Shaping a minibinder against a snail kelch-like protein

Where exposed aromatic and aliphatic side chains lie among charged ones, a binder must cover the oily patches without cutting the charges off from water or a partner. This is the problem posed by a largely helical site on kelch-like protein 3 isoform X1 from Pomacea canaliculata. All structures and outcomes here are model predictions, and no binding has been measured.

The target sequence, possibly a single domain, is: MQQTRNKLVTKEEEGGMHIINKNAGNNVLANLQDFRTKGILYDVVLKIEDQMIFAHRSILAISSEYFRAMFVDHFKEHHTLEVTLESVSAESAASLVDYMYTGQLNVTKEGVQYLIVVADQWQMTDVKDLCAKFMEQQLEPANCLGVWEFAERYHCDMLQIQSEQLLKQRFPAIVLTPEFSYFIF

The starting design, a three-helix minibinder of 69 residues, is: GPGYLPQAELDRRLGRDRRTPEDREDPAEFRRTNIVLSRDLAADYERRGELSDEAIARLRDAVRRAHLR

The predicted pose of the binder on its target:
């Protein structure tokens, strides 16, 4: 098992010594990530399509209001080991669970829509907003109409505003795109 | 390429196709209506230098209806 290093600091106090481990939280998350990926010491399984994602209810609930409601606020089967999730990409769900443990998420043009769908369903608003900002940076006449539709559907407010502005201002360029023909004809 | 998936295709890949036979729009009528719309939008742009809010509302309706063709 590979662990992050402790970052220990000491401070002198009246009659004693104060010890601080600045990496304690990160060390715990790294070990929990290692446990769940090895299929040990987990307490919930997310079933998505034909894949299983091992995780910890507490980590999911801390990171996601959707899971908080499920496991803490409105649980009916709080002893249920398996949770089946529908209408989300297994790959994107796995990436967001990894992010909950590691704080790292790779966003690509090919994957960002799937990430937003999951982040929206799981009410991970900060992640959703950052992914939407990635799409804002990729916004151009060739993808404007599709992004505009997507932003409205998933309530990406700034992305919706930016794509609508481009649509208003660059309509002659947009009408010539294959995307426009797909939507309108 | 530069394109993202249209919402209808994303829905299909996620198993979320919500159309019913009764909800489907006649493709030929959809196309005819949108030819008129496209002409009206182009005229609006020429007059104003950008699409108006009313033009945007019409285009939004057409995009939403594209799921039904």
């Amino acid at each position: 098992m590979q662990q992050t290093r402790n970052k220990l600091v000491t401070k002198e106090e009246e009659g004693g010594m104060h010890i601080i481990n600045k990496n304690a939280g990160n060390n715990v998350l790294a070990n929990l990530q290692d446990f769940r990926t090895k299929g040990i010491l987990y307490d919930v399984v997310l079933k998505i399509e034909d894949q299983m994602i091992f995780a910890h209810r507490s980590i999911l609930a801390i990171s996601s209001e959707y899971f908080r409601a499920m496991f803490v606020d409105h649980f009916k089967e709080h002893h249920t080991l398996e949770v089946t999730l529908e209408s989300v990409s297994a790959e994107s769900a796995a990436s967001l669970v990894d992010y909950m443990y590691t704080g790292q998420l790779n966003v690509t043009k090919e994957g960002v829509q799937y990430l937003i769908v999951v982040a929206d369903q799981w009410q991970m608003t900060d992640v959703k907003d950052l992914c939407a900002k990635f799409m804002e940076q990729q916004l151009e006449p060739a993808n404007c109409l599709g992004v505009w539709e997507f932003a409205e559907r998933y309530h990406c407010d700034m992305l919706q505003i930016q794509s609508e502005q481009l649509l208003k201002q660059r309509f002659p360029a947009i009408v010539l795109t294959p995307e426009f023909s797909y939507f309108i004809f | 390429g530069p394109g993202y998936l249209p919402q209808a295709e994303l829905d299909r890949r996620l198993g979320r196709d919500r159309r019913t036979p009764e909800d489907r729009e006649d493709p030929a009528e959809f196309r005819r209506t949108n030819i008129v719309l496209s002409r009206d939008l182009a005229a609006d742009y020429e007059r104003r230098g950008e699409l108006s809010d009313e033009a945007i509302a019409r285009l939004r309706d057409a995009v939403r209806r594209a799921h039904l063709r």

Each trial makes substitutions in the best binder so far, called the working design, and is compared with it.

The first trial, G3E, leaves predicted binding about the same. Gly3, in the binder's opening loop, only grazes target Asn143, whereas glutamate forms a salt bridge with target Lys109. Binder Pro6 meanwhile loses contact with target Phe183, and the substitution is set aside.

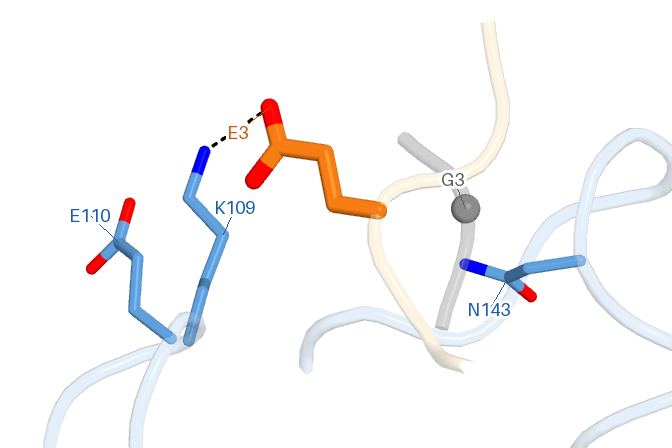
G3E near target Lys109, Glu110 and Asn143, with the old side chain gray, the new one orange and target residues blue. Throughout, dashed lines are the polar contacts of just the one model drawn; the text follows the consensus of the predictions, so the two can differ.

With Q7L/S38V, predicted binding is stronger. In the first helix, leucine gives up glutamine's contact with target Tyr154 but keeps the backbone hydrogen bond to Glu149 and the packing against Arg153. In the second, valine rests on target Phe180, which serine scarcely reached. A nonpolar group plausibly suits that ring better, though either substitution could be responsible. Both enter the working design.

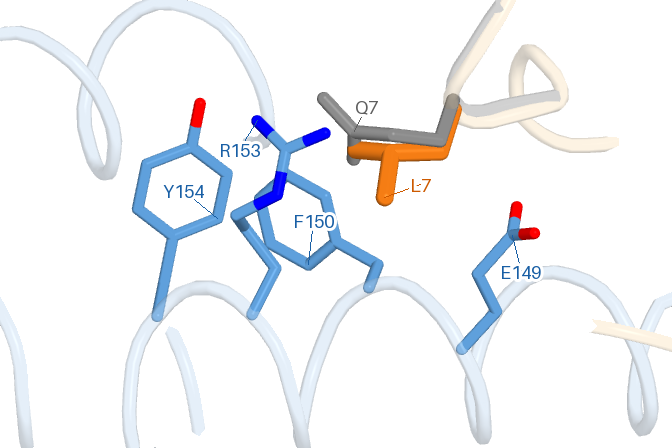
Q7L with target Glu149, Phe150, Arg153 and Tyr154.

L7V/Y45F/L68N makes predicted binding stronger. Valine at position 7 adds packing against target Phe150. Phenylalanine at 45, in the second helix, lacks tyrosine's hydrogen bond to the backbone of target Gln169, but lies against that residue, Phe171 and Pro172, so the hydroxyl appears dispensable. Position 68 has no lasting contact before or after. All three are carried forward, their separate contributions unknown.

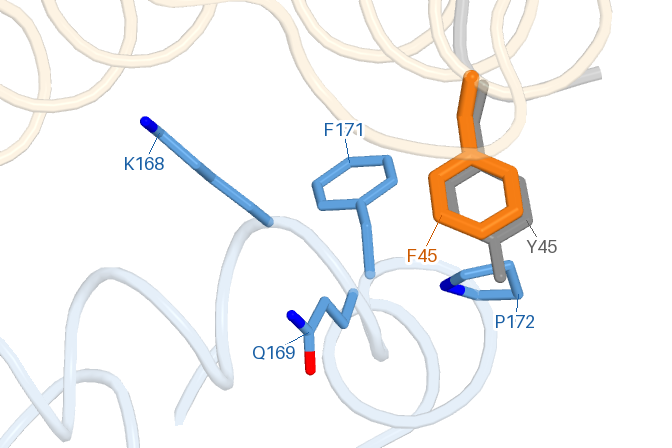
Y45F among target Lys168, Gln169, Phe171 and Pro172.

Predicted binding is weaker with V38L/L51Y, which is discarded. Leucine at 38 meets the same target rings as valine, Phe180 and Phe185. Tyrosine at 51, in the loop before the third helix, loses leucine's packing and backbone hydrogen bond with target Lys168, and binder Phe45 loses Gln169 and Phe171. The added bulk may unseat this corner.

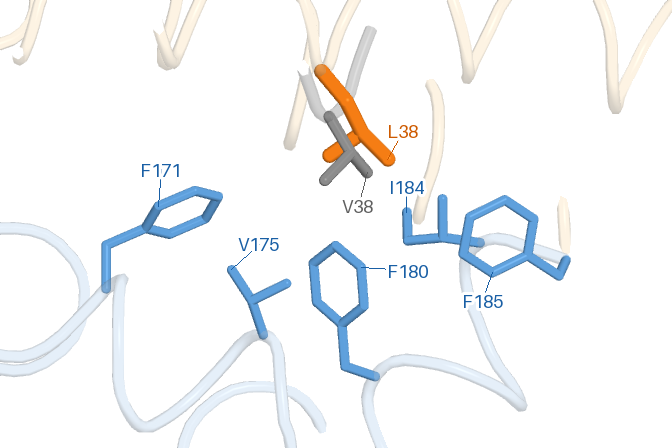
V38L with target Phe171, Val175, Phe180, Ile184 and Phe185.

For L10Q/F45Q/D53I, predicted binding is far weaker, and the variant is rejected. The complex cannot be modelled reliably, so only the old contacts inform. Binder Leu10 covered target Tyr114 and Phe150, Phe45 covered Phe171 and Pro172, and Asp53 paired with Lys168. Making nonpolar contacts polar while removing a complementary charge is a likely cause.

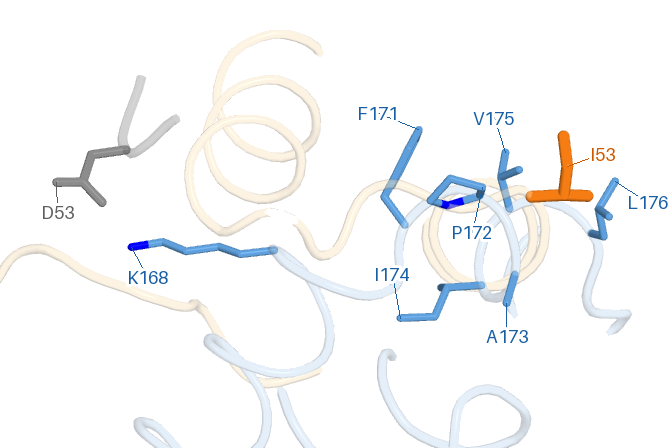
D53I, with the variant laid onto the earlier pose, and target Lys168 and Phe171 through Leu176.

R16L/F30W has little effect on predicted binding and is not kept. Leucine at loop position 16 still touches target Ser87, shedding both a hydrogen bond to its backbone and a like-charge approach to Arg153. Tryptophan at 30 retains the packing on target Ile184 and adds a hydrogen bond to its backbone. These gains and losses may cancel.

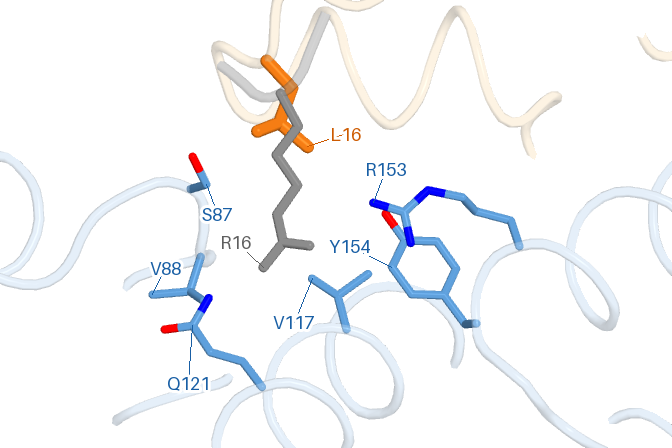
R16L with target Ser87, Val88, Val117, Gln121, Arg153 and Tyr154.

Under P2L/G3E, predicted binding is essentially unchanged. Leucine trades proline's contacts with target Lys109 and Ala142 for Glu179 and Tyr182. Glutamate pairs with target Lys109 and hydrogen bonds to Asn143, but approaches the like-charged Glu140. The loop finds new partners without net benefit, and the working design stands.

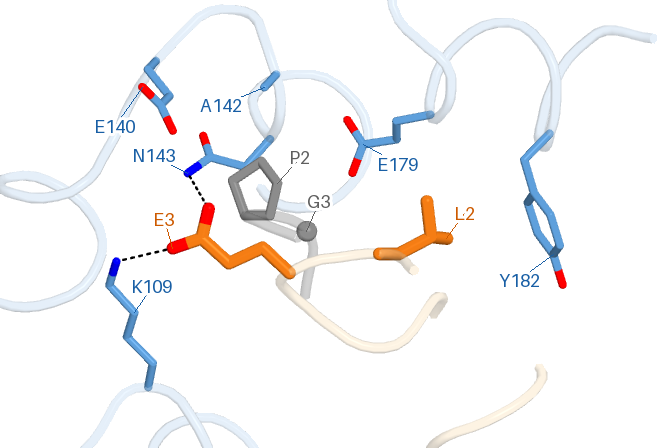
P2L/G3E with target Lys109, Glu140, Ala142, Asn143, Glu179 and Tyr182.

L5V/L59F/R69H gives weaker predicted binding and is dropped. Valine at 5 loses leucine's packing on target Tyr114, and histidine at 69 loses arginine's hydrogen bond to the backbone of Tyr182. Phenylalanine at 59, in the third helix, reaches beyond target Trp148 and Leu167 to Leu145, Phe171, Phe180 and Ile184. It may crowd its neighbours, since binder Phe30 and Val38 both lose contacts.

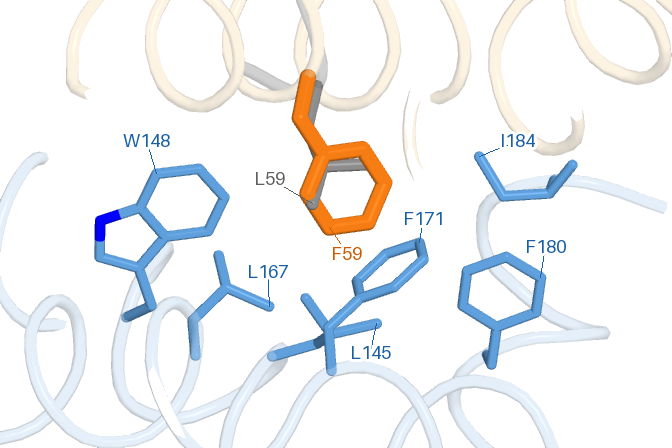
L59F among target Leu145, Trp148, Leu167, Phe171, Phe180 and Ile184.

The trial of P2L/F30Y/V63N weakens predicted binding, so none is retained. Leucine at 2 only brushes the target, and tyrosine at 30 moves from target Ile184 to Phe185. Asparagine at 63 hydrogen bonds to the backbone of target Phe183 but abandons valine's packing on Leu145 and Glu149. An amide is probably a poor fit for this partly hydrophobic spot.

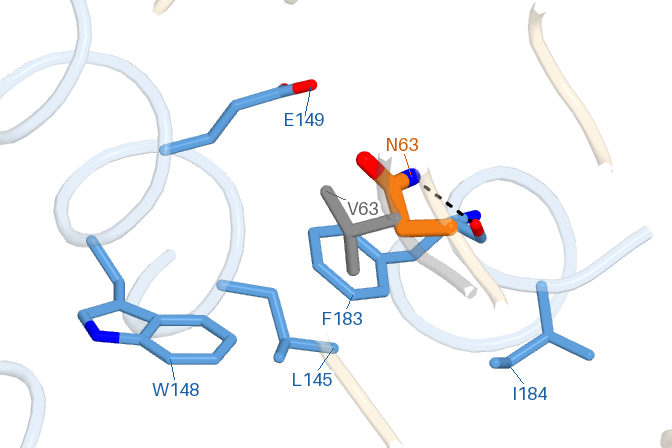
V63N with target Leu145, Trp148, Glu149, Phe183 and Ile184.

G3E, now alone on the current working design, leaves predicted binding level. The glutamate engages target Lys109 and Asn143, close to Glu140, while binder Pro2 loses its backbone hydrogen bond to Lys109. A salt bridge on a flexible terminus may earn little against the cost of shedding water. Glycine stays.

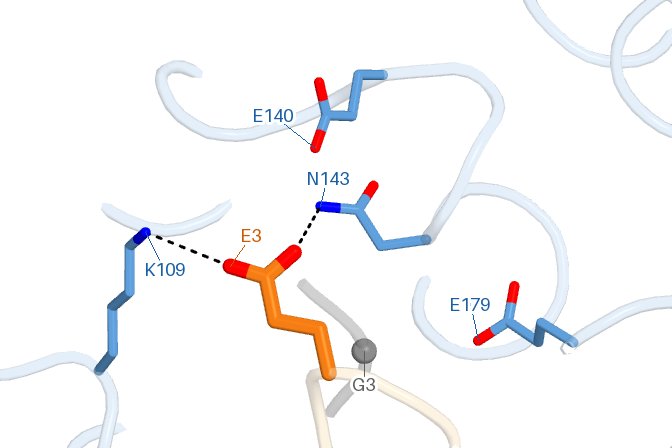
G3E with target Lys109, Glu140, Asn143 and Glu179.

With D11E/A62I, predicted binding hardly moves, and neither is adopted. Glutamate at 11 preserves aspartate's salt bridge to target Arg153 and hydrogen bond to Tyr154, suggesting that either acid serves. Isoleucine at 62 gains packing on target Ile184, perhaps offset by binder Val38 losing Phe185.

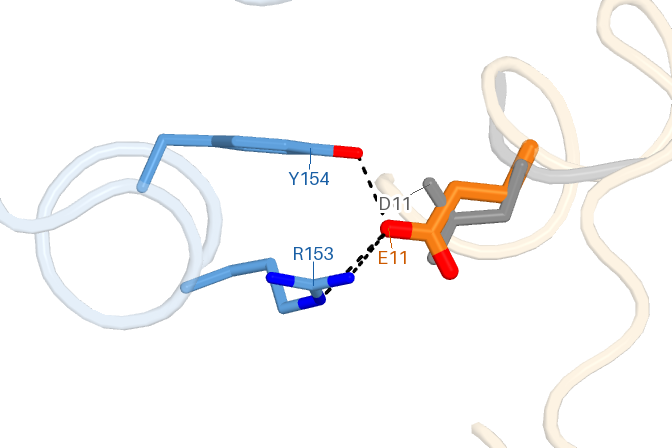
D11E with target Arg153 and Tyr154.

P2L by itself yields about the same predicted binding and is left out. Leucine makes no persistent contact, so proline's backbone hydrogen bond to target Lys109 and packing on Ala142 seem to contribute little.

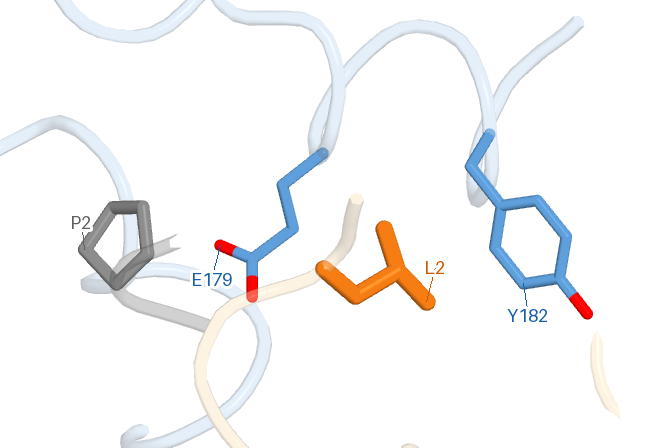
P2L, with the old binder laid onto the new pose, and target Glu179 and Tyr182.

R39A weakens predicted binding and is rejected. Neither side chain at this second-helix position touches the target consistently, yet the binder shifts, and its Val7 loses the backbone hydrogen bond to target Glu149. Direct contacts do not explain this; the arginine may support the binder's own fold.

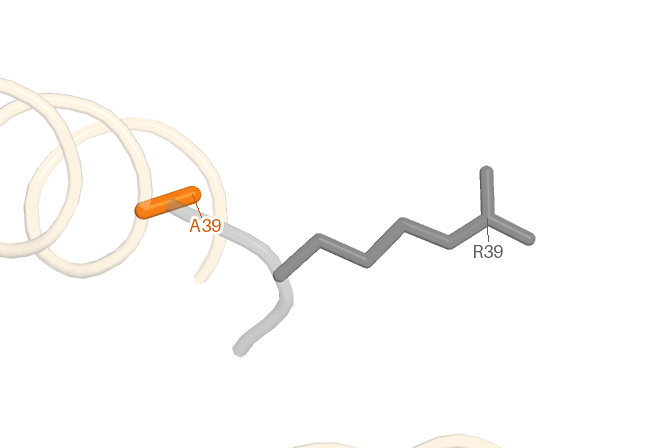
R39A, with the old binder laid onto the new pose and no target residue close enough to draw.

With H67Y, predicted binding is stronger, and the variant becomes the working design. Both rings, late in the third helix, only skim target Glu149. Elsewhere, binder Arg31 gains packing on target Phe185 and binder Arg69 a hydrogen bond to the backbone of Phe183, while other contacts lapse. The local contacts do not explain the benefit, which may be indirect.

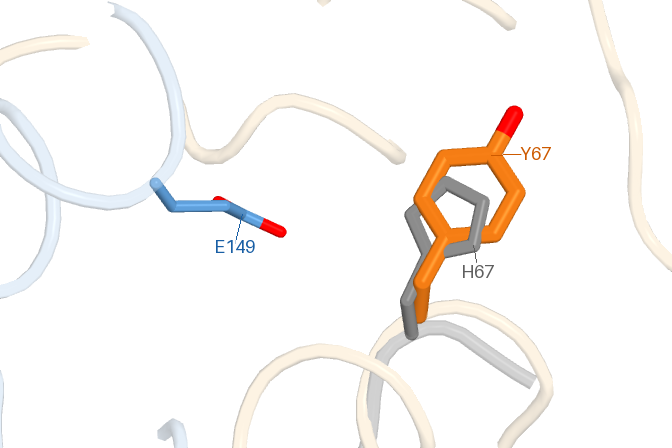
H67Y beside target Glu149.

Y4N/L10M/A62N leaves predicted binding far weaker and is discarded. Tyr4 of the binder lay against target Lys109, Val112, Gln113, Met135 and Val147 and hydrogen bonded to Gln138, all of which asparagine forfeits. The binder shifts, with methionine at 10 now on target Tyr66 and Ala69, and asparagine at 62 on Phe180. Losing the aromatic anchor is a plausible cause, though not an isolated one.

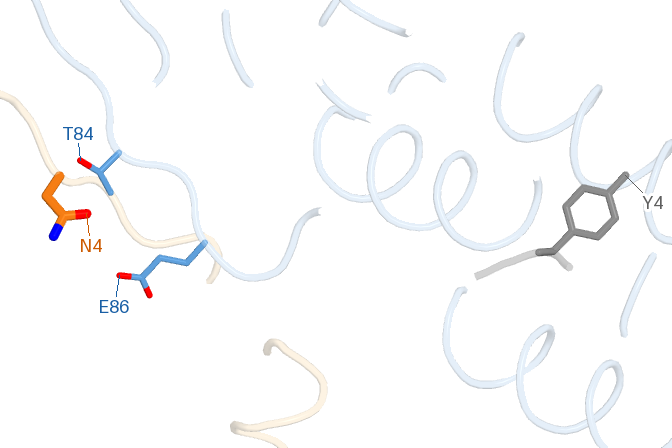
Y4N, with the old binder laid onto the new pose, and target Thr84 and Glu86.

Predicted binding is far weaker with R31K/R64D/R69L, and the working design is unaltered. Lysine at 31 still meets target Phe185. Aspartate at 64 replaces arginine's salt bridge to target Glu152 with a charge of the same sign as that residue, and leucine at 69 cannot reproduce the hydrogen bonds to the backbone of target Tyr182 and Phe183. These losses may explain why the binder shifts.

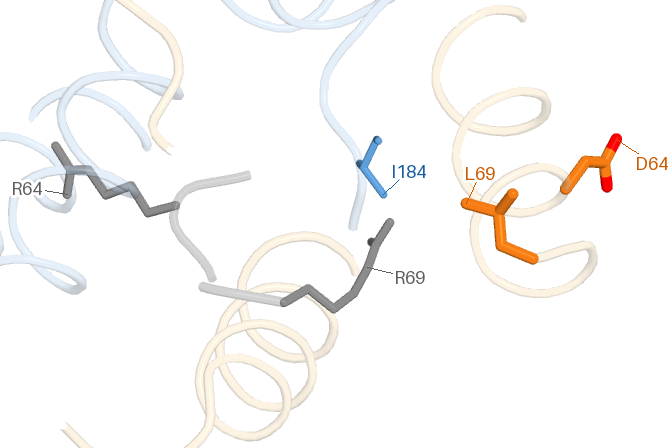
R64D and R69L, with the old binder laid onto the new pose, and target Ile184.

R18K/A55M makes no appreciable difference to predicted binding and is not kept. Lysine at loop position 18 withdraws from the like-charged target Arg153, while position 55 remains out of steady contact. That repulsion appears to cost little.

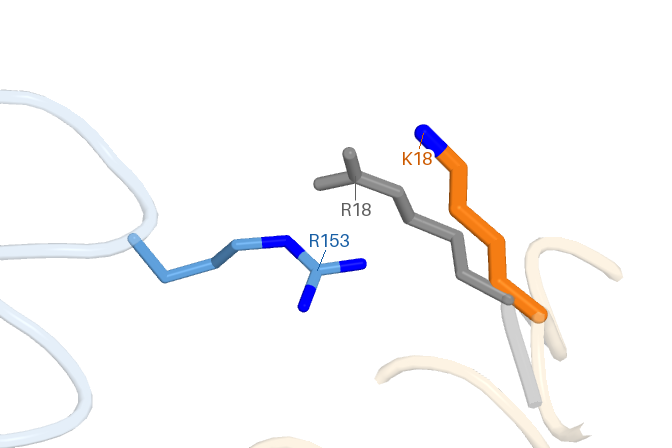
R18K beside target Arg153.

The best design overall is the one reached with H67Y. It differs from the start by Q7V/S38V/Y45F/H67Y/L68N, its interface is modelled with confidence, and its predicted binding is far stronger.

The final sequence is: GPGYLPVAELDRRLGRDRRTPEDREDPAEFRRTNIVLVRDLAADFERRGELSDEAIARLRDAVRRAYNR

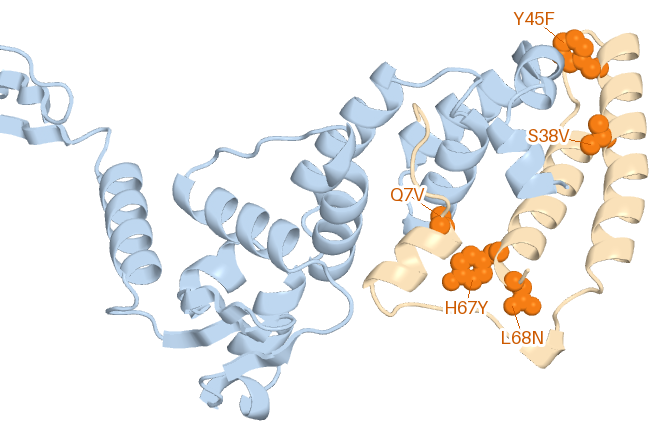
The final complex, with the target pale blue, the binder pale orange and side chains that differ from the start as orange spheres.

The predictions favor fitted nonpolar side chains across this site, although most evidence comes from combined substitutions. At one end, binder Tyr4 supplies a large ring near target Val112 and Met135, while Leu5, Val7 and Leu10 cover Tyr114 and Phe150. At the other, binder Val38, Phe45 and Leu51 cover target Phe180 and Phe171, and Ile56, Leu59 and Val63 lie along Trp148, Leu167 and Leu145. The favored designs also match charges, with acids at binder positions 11 and 53 facing target Arg153 and Lys168, and arginines at 60 and 64 facing Glu152. They keep Arg69 for hydrogen bonds to the target backbone, along with Arg39 and Tyr67, which matter despite little direct contact.

The predictions disfavor variants with polar amides at binder positions 4, 10, 45 or 63, extra bulk at 38, 51 or 59, or reversed charge at 64. New contacts at positions 2 and 3 bring no predicted gain, so preserving the fitted packing and charge pairs appears to count for more than adding interactions at the edge.